Mutations in a minibinder against a Lolliginicoccus anti-sigma factor

The binder covered a largely helical surface of an anti-sigma factor from Lolliginicoccus, where an acidic stretch containing a leucine adjoined a patch built around a phenylalanine and a histidine.

Target sequence: MIARNTSSAQRGISVDISIRADIHYLPVFREVVKSVAQASGFDADGIDDVQLAVDEVAATLIEITADGSEVSCSLEDNGGELCVTMTSECAAAPLPRSNSFRWHVVRTLADDLDWHQDAVSEKHSLRNEKCPTTTVQIVKRKALPTCE

Starting binder, 70 residues: PSRFAEYVDQEEIRQIRKIVRRAPRYFSPRNIRIILRILEIFYEETGDPEIRRELKPIIEELERALRNLQ

The two are predicted to dock like this:
């Protein structure tokens, strides 16, 4: 098996996946995230935290994504932390408020949460414009190893 | 500064119920404890008795799920 590109002379894991924006595909996402977190050296608590955080972000993005479009995910291990970037490829609604229950869950689980969203307009001309995208990034730092 | 409870409405309750229904199948005891902590904050901080009344059975459902998993 040929691993996907690793950035900058490092040996970290880099995985890109896409799923249809349908909640029934979320379990596939959950399994991939678990595998990547395990391979990156997270302990059981870290894996649990990443899985729930990613689950909530993916569910949110699925809810705002236009029918027939996708949610993509990039997982990148840079040696000290796992960076998960998730994108709605065609956003039909804005993200929920930053103070929503879901965002509080994600902030509790991840070490960093950030997002960027293109303007979403109900009067968007489907024929003449690219779909707006919305991206959410979470970062989870690895526990420091015990020196032994 | 406005906290969780100030904008909790029936749509937020609906979303919370969706999350909680997934919990027995997908969430670890650790995940459930974290969700419970956040729900308890919502419960304590809301000034709306209807929202509080809706949250209480959800919290109890999660507490039961946590007991069954431990």
């Amino acid at each position: 098996m040929i691993a996907r590109n690793t950035s900058s002379a490092q040996r970290g894991i880099s995985v890109d996946i896409s799923i249809r924006a349908d909640i029934h595909y979320l379990p596939v996402f959950r399994e991939v995230v678990k595998s990547v977190a395990q391979a990156s050296g997270f302990d059981a608590d870290g894996i649990d935290d990443v899985q729930l955080a990613v689950d909530e972000v993916a569910a949110t993005l699925i809810e705002i994504t236009a029918d027939g479009s996708e949610v993509s995910c990039s997982l990148e291990d840079n040696g000290g932390e796992l960076c998960v970037t998730m994108t709605s490829e065609c956003a039909a609604a804005p993200l929920p408020r930053s103070n929503s229950f879901r965002w509080h869950v994600v902030r509790t689980l991840a070490d960093d949460l950030d997002w960027h969203q293109d303007a979403v307009s109900e009067k968007h001309s489907l024929r003449n414009e690219k779909c707006p995208t919305t991206t959410v990034q979470i970062v989870k730092r690895k526990a420091l190893p015990t020196c032994e | 500064p406005s906290r969780f409870a100030e904008y909790v409405d029936q749509e937020e309750i609906r979303q919370i119920r969706k999350i909680v229904r997934r919990a027995p199948r997908y969430f670890s005891p650790r995940n459930i404890r974290i969700i419970l902590r956040i729900l308890e904050i919502f419960y304590e901080e809301t000034g709306d008795p209807e929202i509080r009344r809706e949250l209480k059975p959800i919290i109890e459902e999660l507490e039961r799920a946590l007991r069954n998993l431990q």

Binder helices 2 and 3 converged on target F101, while their connecting loop and the start of helix 3 faced target D45, D48, D49 and L52. Each round mutated the running best, initially the starting design, and mutations were carried forward only where stated. All structures and outcomes were computed predictions, untested by experiment.

Round 1. Benchmarked against the running best, R22E/F42Y ranked about equally for predicted binding. In helix 2, E22 lost the arginine's salt bridges to target D55 and E56, but also its proximity to the like-charged target R30 and R102. In helix 3, Y42 stayed against target F101 and added packing and a hydrogen bond with target H104. Gains and losses may have cancelled.

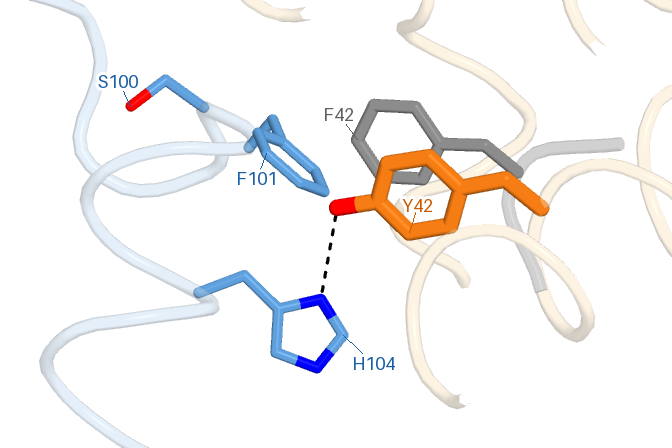
F42Y is shown near target S100, F101 and H104, with the old side chain gray, the new one orange and target residues blue. Only one of the repeated predictions is pictured each time, with dashes for its possible hydrogen bonds; the discussion ignores those that don't recur across predictions.

Round 2. In simulations of the complex, Q15R/R37H was predicted to bind less favorably than the running best. Q15 in helix 2 had hydrogen-bonded to target R102, whereas R15 made no stable contact, possibly through charge repulsion. H37 in helix 3 gave up only a glancing contact with target T108, making position 15 the likelier cause.

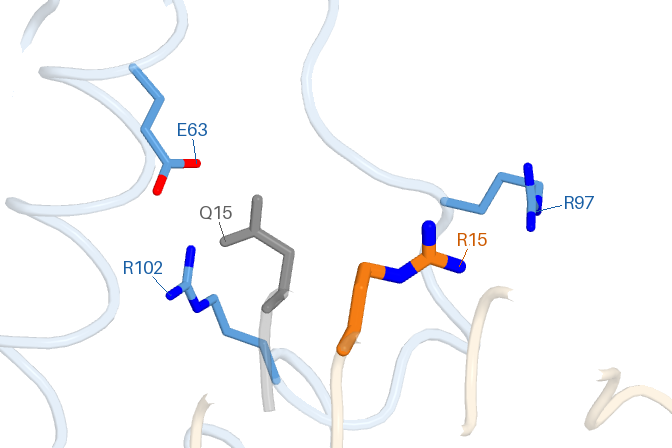
Q15R is shown with target E63, R97 and R102.

Round 3. The R22N/I38K variant's predicted grip on the target was looser than before. N22 lost the arginine's charged contacts. In helix 3, K38 retained target F101 and hydrogen-bonded to target T108, but no longer packed against target H104 and V105. A charged side chain may have suited this largely nonpolar patch poorly.

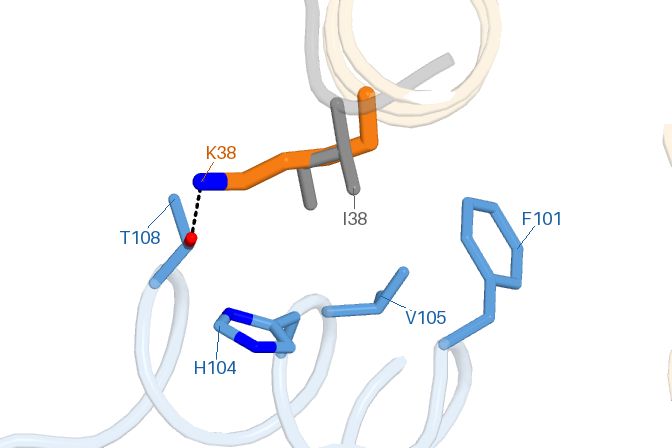
I38K is shown with target F101, H104, V105 and T108.

Round 4. Against the running best, F27M/R30D ranked lower for predicted binding. M27 preserved the loop's contact with target L52. In helix 3, binder R30 had formed salt bridges with target D45 and D49; aspartate instead placed a negative charge near target D45 and D48, probably turning attraction into repulsion.

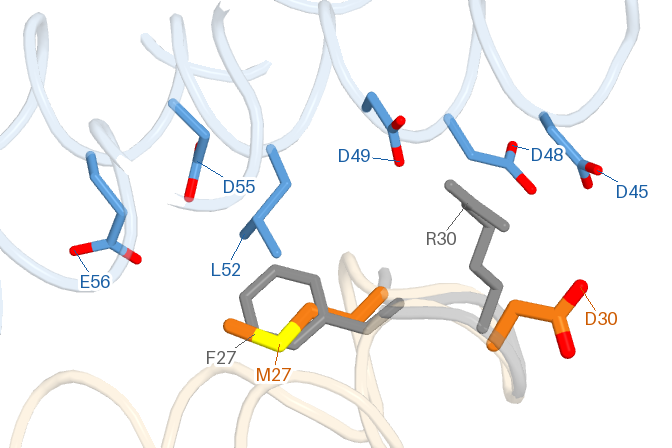
R30D and F27M are shown with target D45, D48, D49, L52, D55 and E56.

Round 5. In the modelled complex, I38W/L39A was predicted to bind more favorably and became the running best. W38 kept the isoleucine's contacts with target F101, H104 and V105 and added a hydrogen bond to target T108, while neighboring A39 still touched target F101. Tryptophan's broad ring and hydrogen-bond donor plausibly suited this patch, although the two mutations were not tested separately.

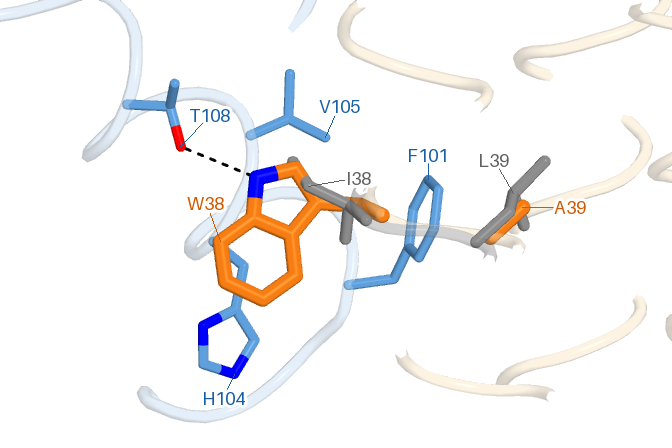
I38W and L39A are shown with target F101, H104, V105 and T108.

Round 6. The computed grip of E12D/I34V was tighter than before, and both mutations were carried forward. In helix 2, the shorter D12 kept the hydrogen bond to the target F101 backbone and packed against that residue instead of target S100. In helix 3, V34 met target T108 and L109 as isoleucine had. Shorter side chains may have fitted more closely, but neither could be credited alone.

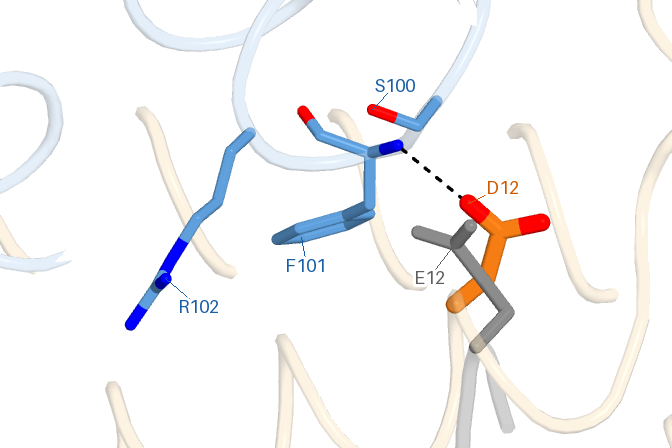
E12D is shown with target S100, F101 and R102.

Round 7. Benchmarked against the new running best, I16Y/F27I ranked far lower for predicted binding. Y16 in helix 2 still met target F101, and I27 still met target L52. Binder Y26 lost a backbone hydrogen bond to target R30, while binder N31 gained a hydrogen bond to target D49. These contacts did not explain so large a decline.

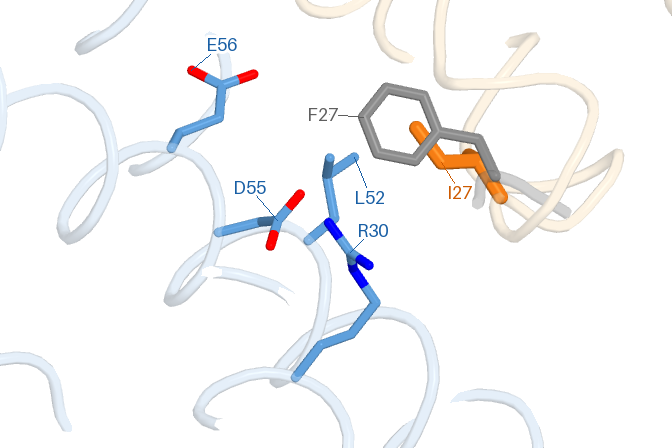
F27I is shown with target R30, L52, D55 and E56.

Round 8. In simulations, N31E/I59V was predicted to bind less favorably than the running best. N31 in helix 3 had hydrogen-bonded to the target D48 backbone. Glutamate lost that bond and brought negative charge near the same aspartate, which apparently outweighed a new salt bridge with target R30. Position 59 in helix 4 made no stable target contact in either form.

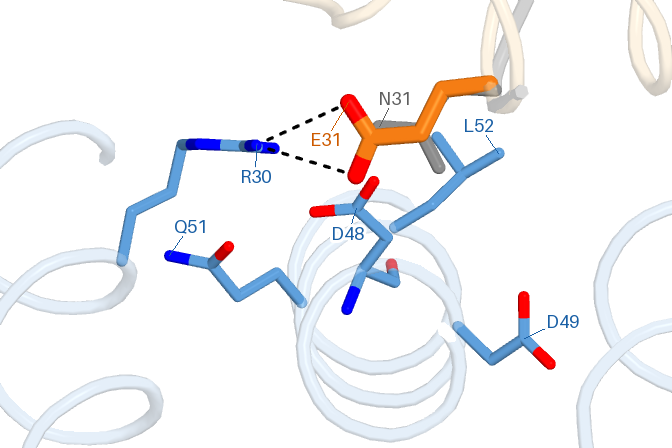
N31E is shown with target R30, D48, D49, Q51 and L52.

Round 9. The modelled grip of Y26R/S28F was looser than before. Y26 in helix 2 had rested against target P27 and R30, with a backbone hydrogen bond to the latter; arginine left only a like charge near target R30. In the loop, F28 exchanged serine's hydrogen bond to target D48 for packing. Either loss could have contributed.

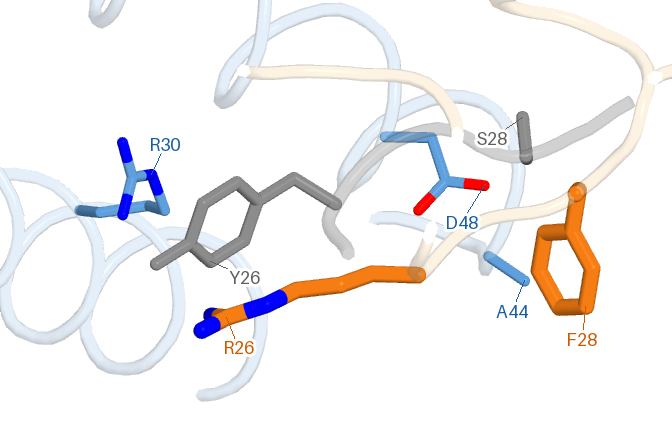
Y26R and S28F are shown with target R30, A44 and D48, with the old binder laid onto the new pose.

Round 10. Compared with the running best, N31Q/A65L ranked about equally for predicted binding. Q31 retained the hydrogen bond to the target D48 backbone and the contact with target L52, suggesting that a longer neutral amide could do the same job. Its added hydrogen bond to target Q51 brought no evident benefit. Position 65 in helix 4 remained outside the interface.

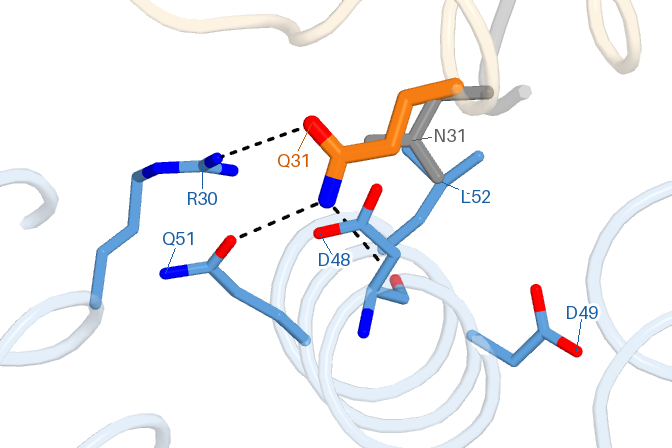
N31Q is shown with target R30, D48, D49, Q51 and L52.

Round 11. In the simulated complex, I19S/S28T was predicted to bind about as favorably as the running best. In helix 2, S19 traded packing against target E56 and F101 for a hydrogen bond to that glutamate, perhaps an even exchange. T28 kept a hydroxyl group and with it the hydrogen bond to target D48.

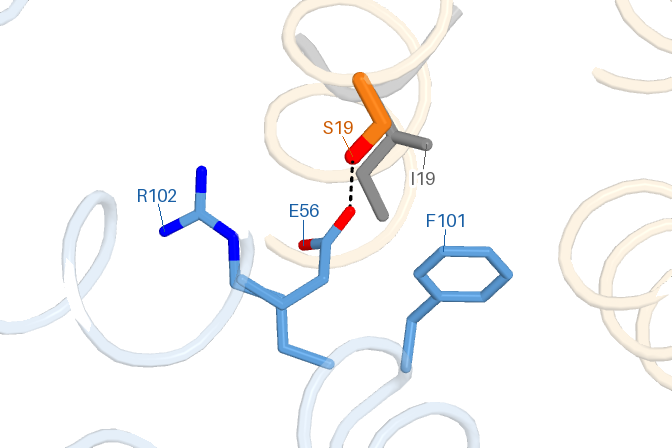
I19S is shown with target E56, F101 and R102.

Round 12. The predicted grip of F4M/R14V was scarcely tighter or looser than before. M4 in helix 1 lost the phenylalanine's contact with target H104, suggesting that this ring contributed little. Position 14 in helix 2 had no stable target contact with either side chain.

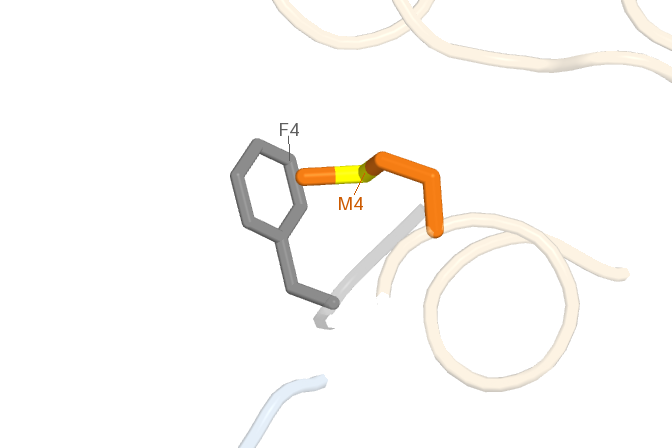
F4M is shown with the old binder laid onto the new pose and no target residue close enough to draw.

Round 13. Benchmarked against the running best, K18I/R22K ranked about equally for predicted binding. I18 in helix 2 lost the lysine's salt bridge to target E63. K22 kept the bridge to target E56 and added another to target D55, but lay near target R30 as well as R102. In these mixed surroundings, the electrostatic changes may have balanced.

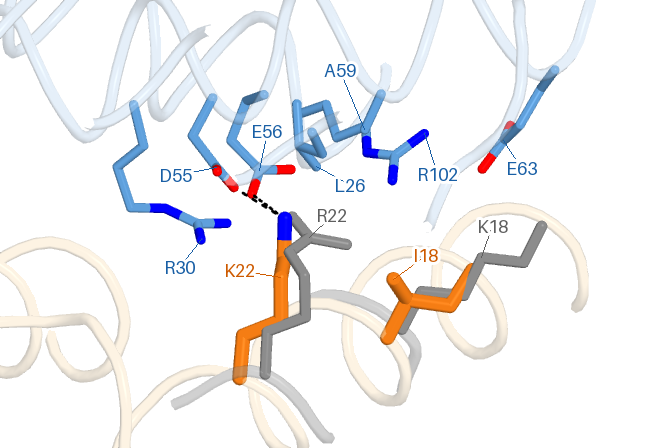
R22K and K18I are shown with target L26, R30, D55, E56, A59, E63 and R102.

Round 14. From the simulations, R14N/I19S was expected to bind about as favorably as the running best. Position 14 stayed out of contact, and S19 again replaced packing with a hydrogen bond to target E56. Together with round 11, this suggested that a small polar residue could stand in for isoleucine here.

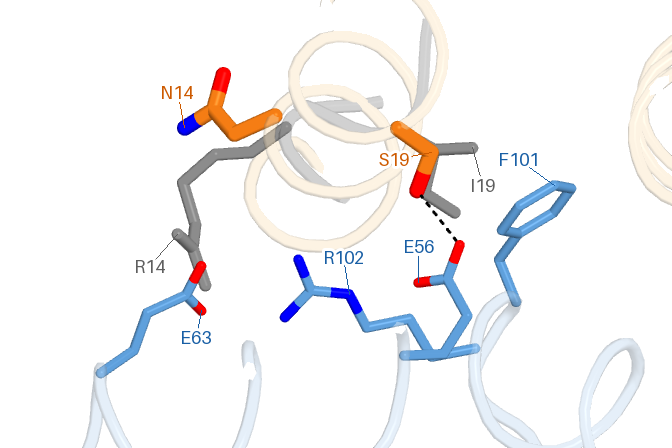
I19S and R14N are shown with target E56, E63, F101 and R102.

Round 15. The computed grip of R14K/R30D was far looser than before. Binder D30 again forfeited the salt bridges to target D45 and D49 and sat near the negative charge of the former. K14 made no stable contact, and other substitutions there had been tolerated, so the charge reversal was the probable cause.

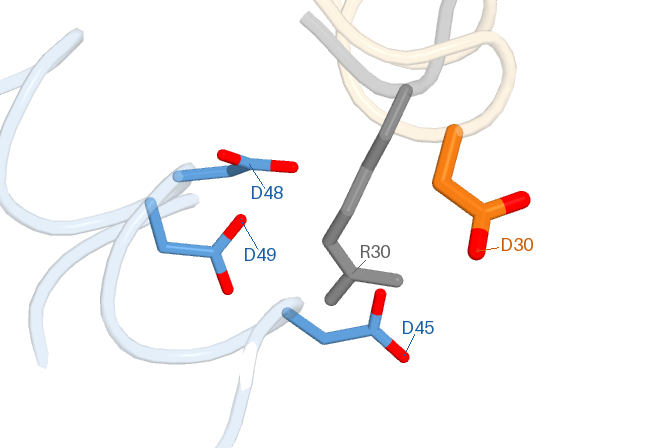
R30D is shown with target D45, D48 and D49.

Round 16. Against the running best, F4Q/N31Y ranked lower for predicted binding. Q4 only grazed target N99 and H104. Y31 hydrogen-bonded to target E56 instead of the target D48 backbone, while binder F27 lost contact with target L52 and binder V34 with target L109. The bulky tyrosine may have disturbed the surrounding fit.

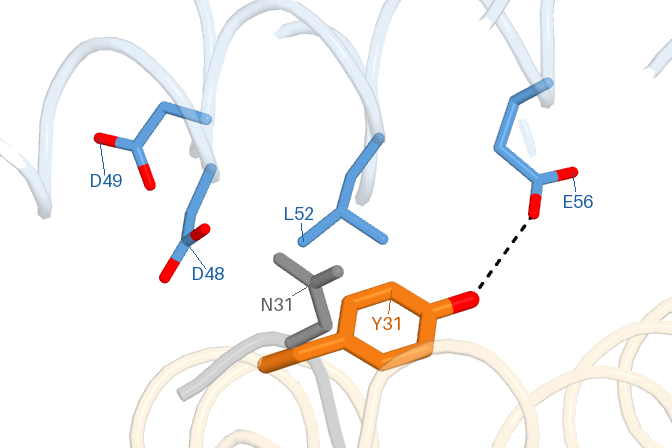
N31Y is shown with target D48, D49, L52 and E56.

Round 17. In the modelled complex, R37D/W38Y was predicted to bind less favorably than the running best. Y38 still met target F101 and H104 and hydrogen-bonded to target T108, but lost target V105. Its smaller ring may have covered the patch less fully. Position 37 made no stable contact before or after, although an effect of its reversed charge could not be excluded.

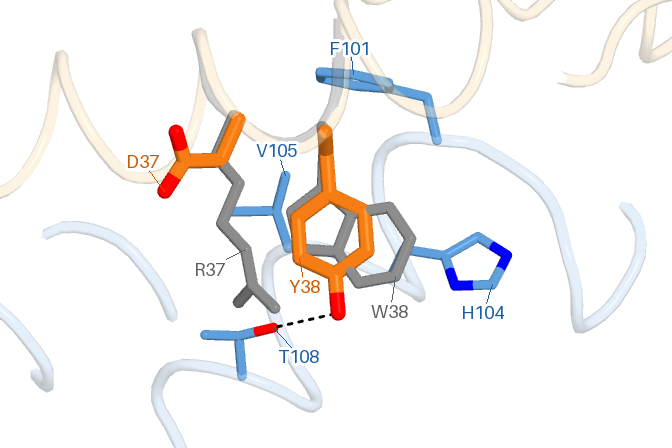
W38Y and R37D are shown with target F101, H104, V105 and T108.

The best design overall emerged from round 6 and carried E12D/I34V/I38W/L39A. It ranked above the starting design for predicted binding, and its interface was modelled with confidence.

Final binder: PSRFAEYVDQEDIRQIRKIVRRAPRYFSPRNIRVILRWAEIFYEETGDPEIRRELKPIIEELERALRNLQ

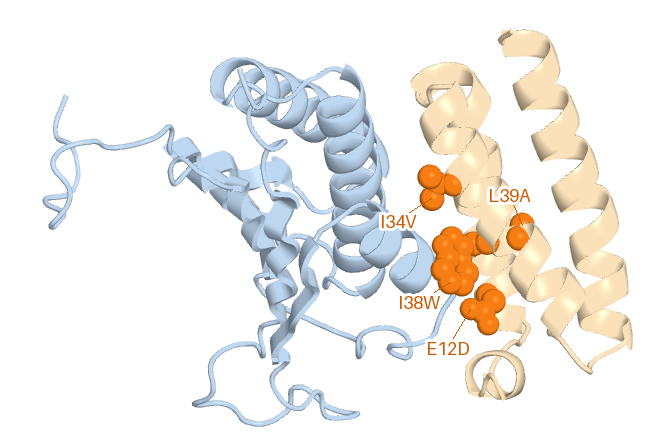
The whole final complex is shown with the target pale blue, the binder pale orange and side chains that differ from the start as orange spheres.

Around target F101, H104, V105 and T108, the predictions favored broad nonpolar coverage with a hydrogen bond at the edge. Designs with tryptophan at binder position 38 fared better than those with isoleucine, tyrosine or lysine. Binder I16, I35, A39 and F42 completed the packing around target F101, binder D12 and Q15 bonded to its backbone, and binder V34 covered target T108 and L109.

At the acidic stretch, the predictions favored arginine at binder position 30, a neutral amide at 31 and a small hydroxyl side chain at 28, with the aromatic Y26 and F27 retained. Binder positions 4, 14, 18 and 19 appeared more permissive, and lysine could replace arginine at 22. Because mutations came in pairs, these preferences remained inferences. The changes to avoid were an acid at binder position 30 or 31, a bulky ring at 28 or 31, a positive charge at 15, 26 or 38, and the I16Y/F27I combination.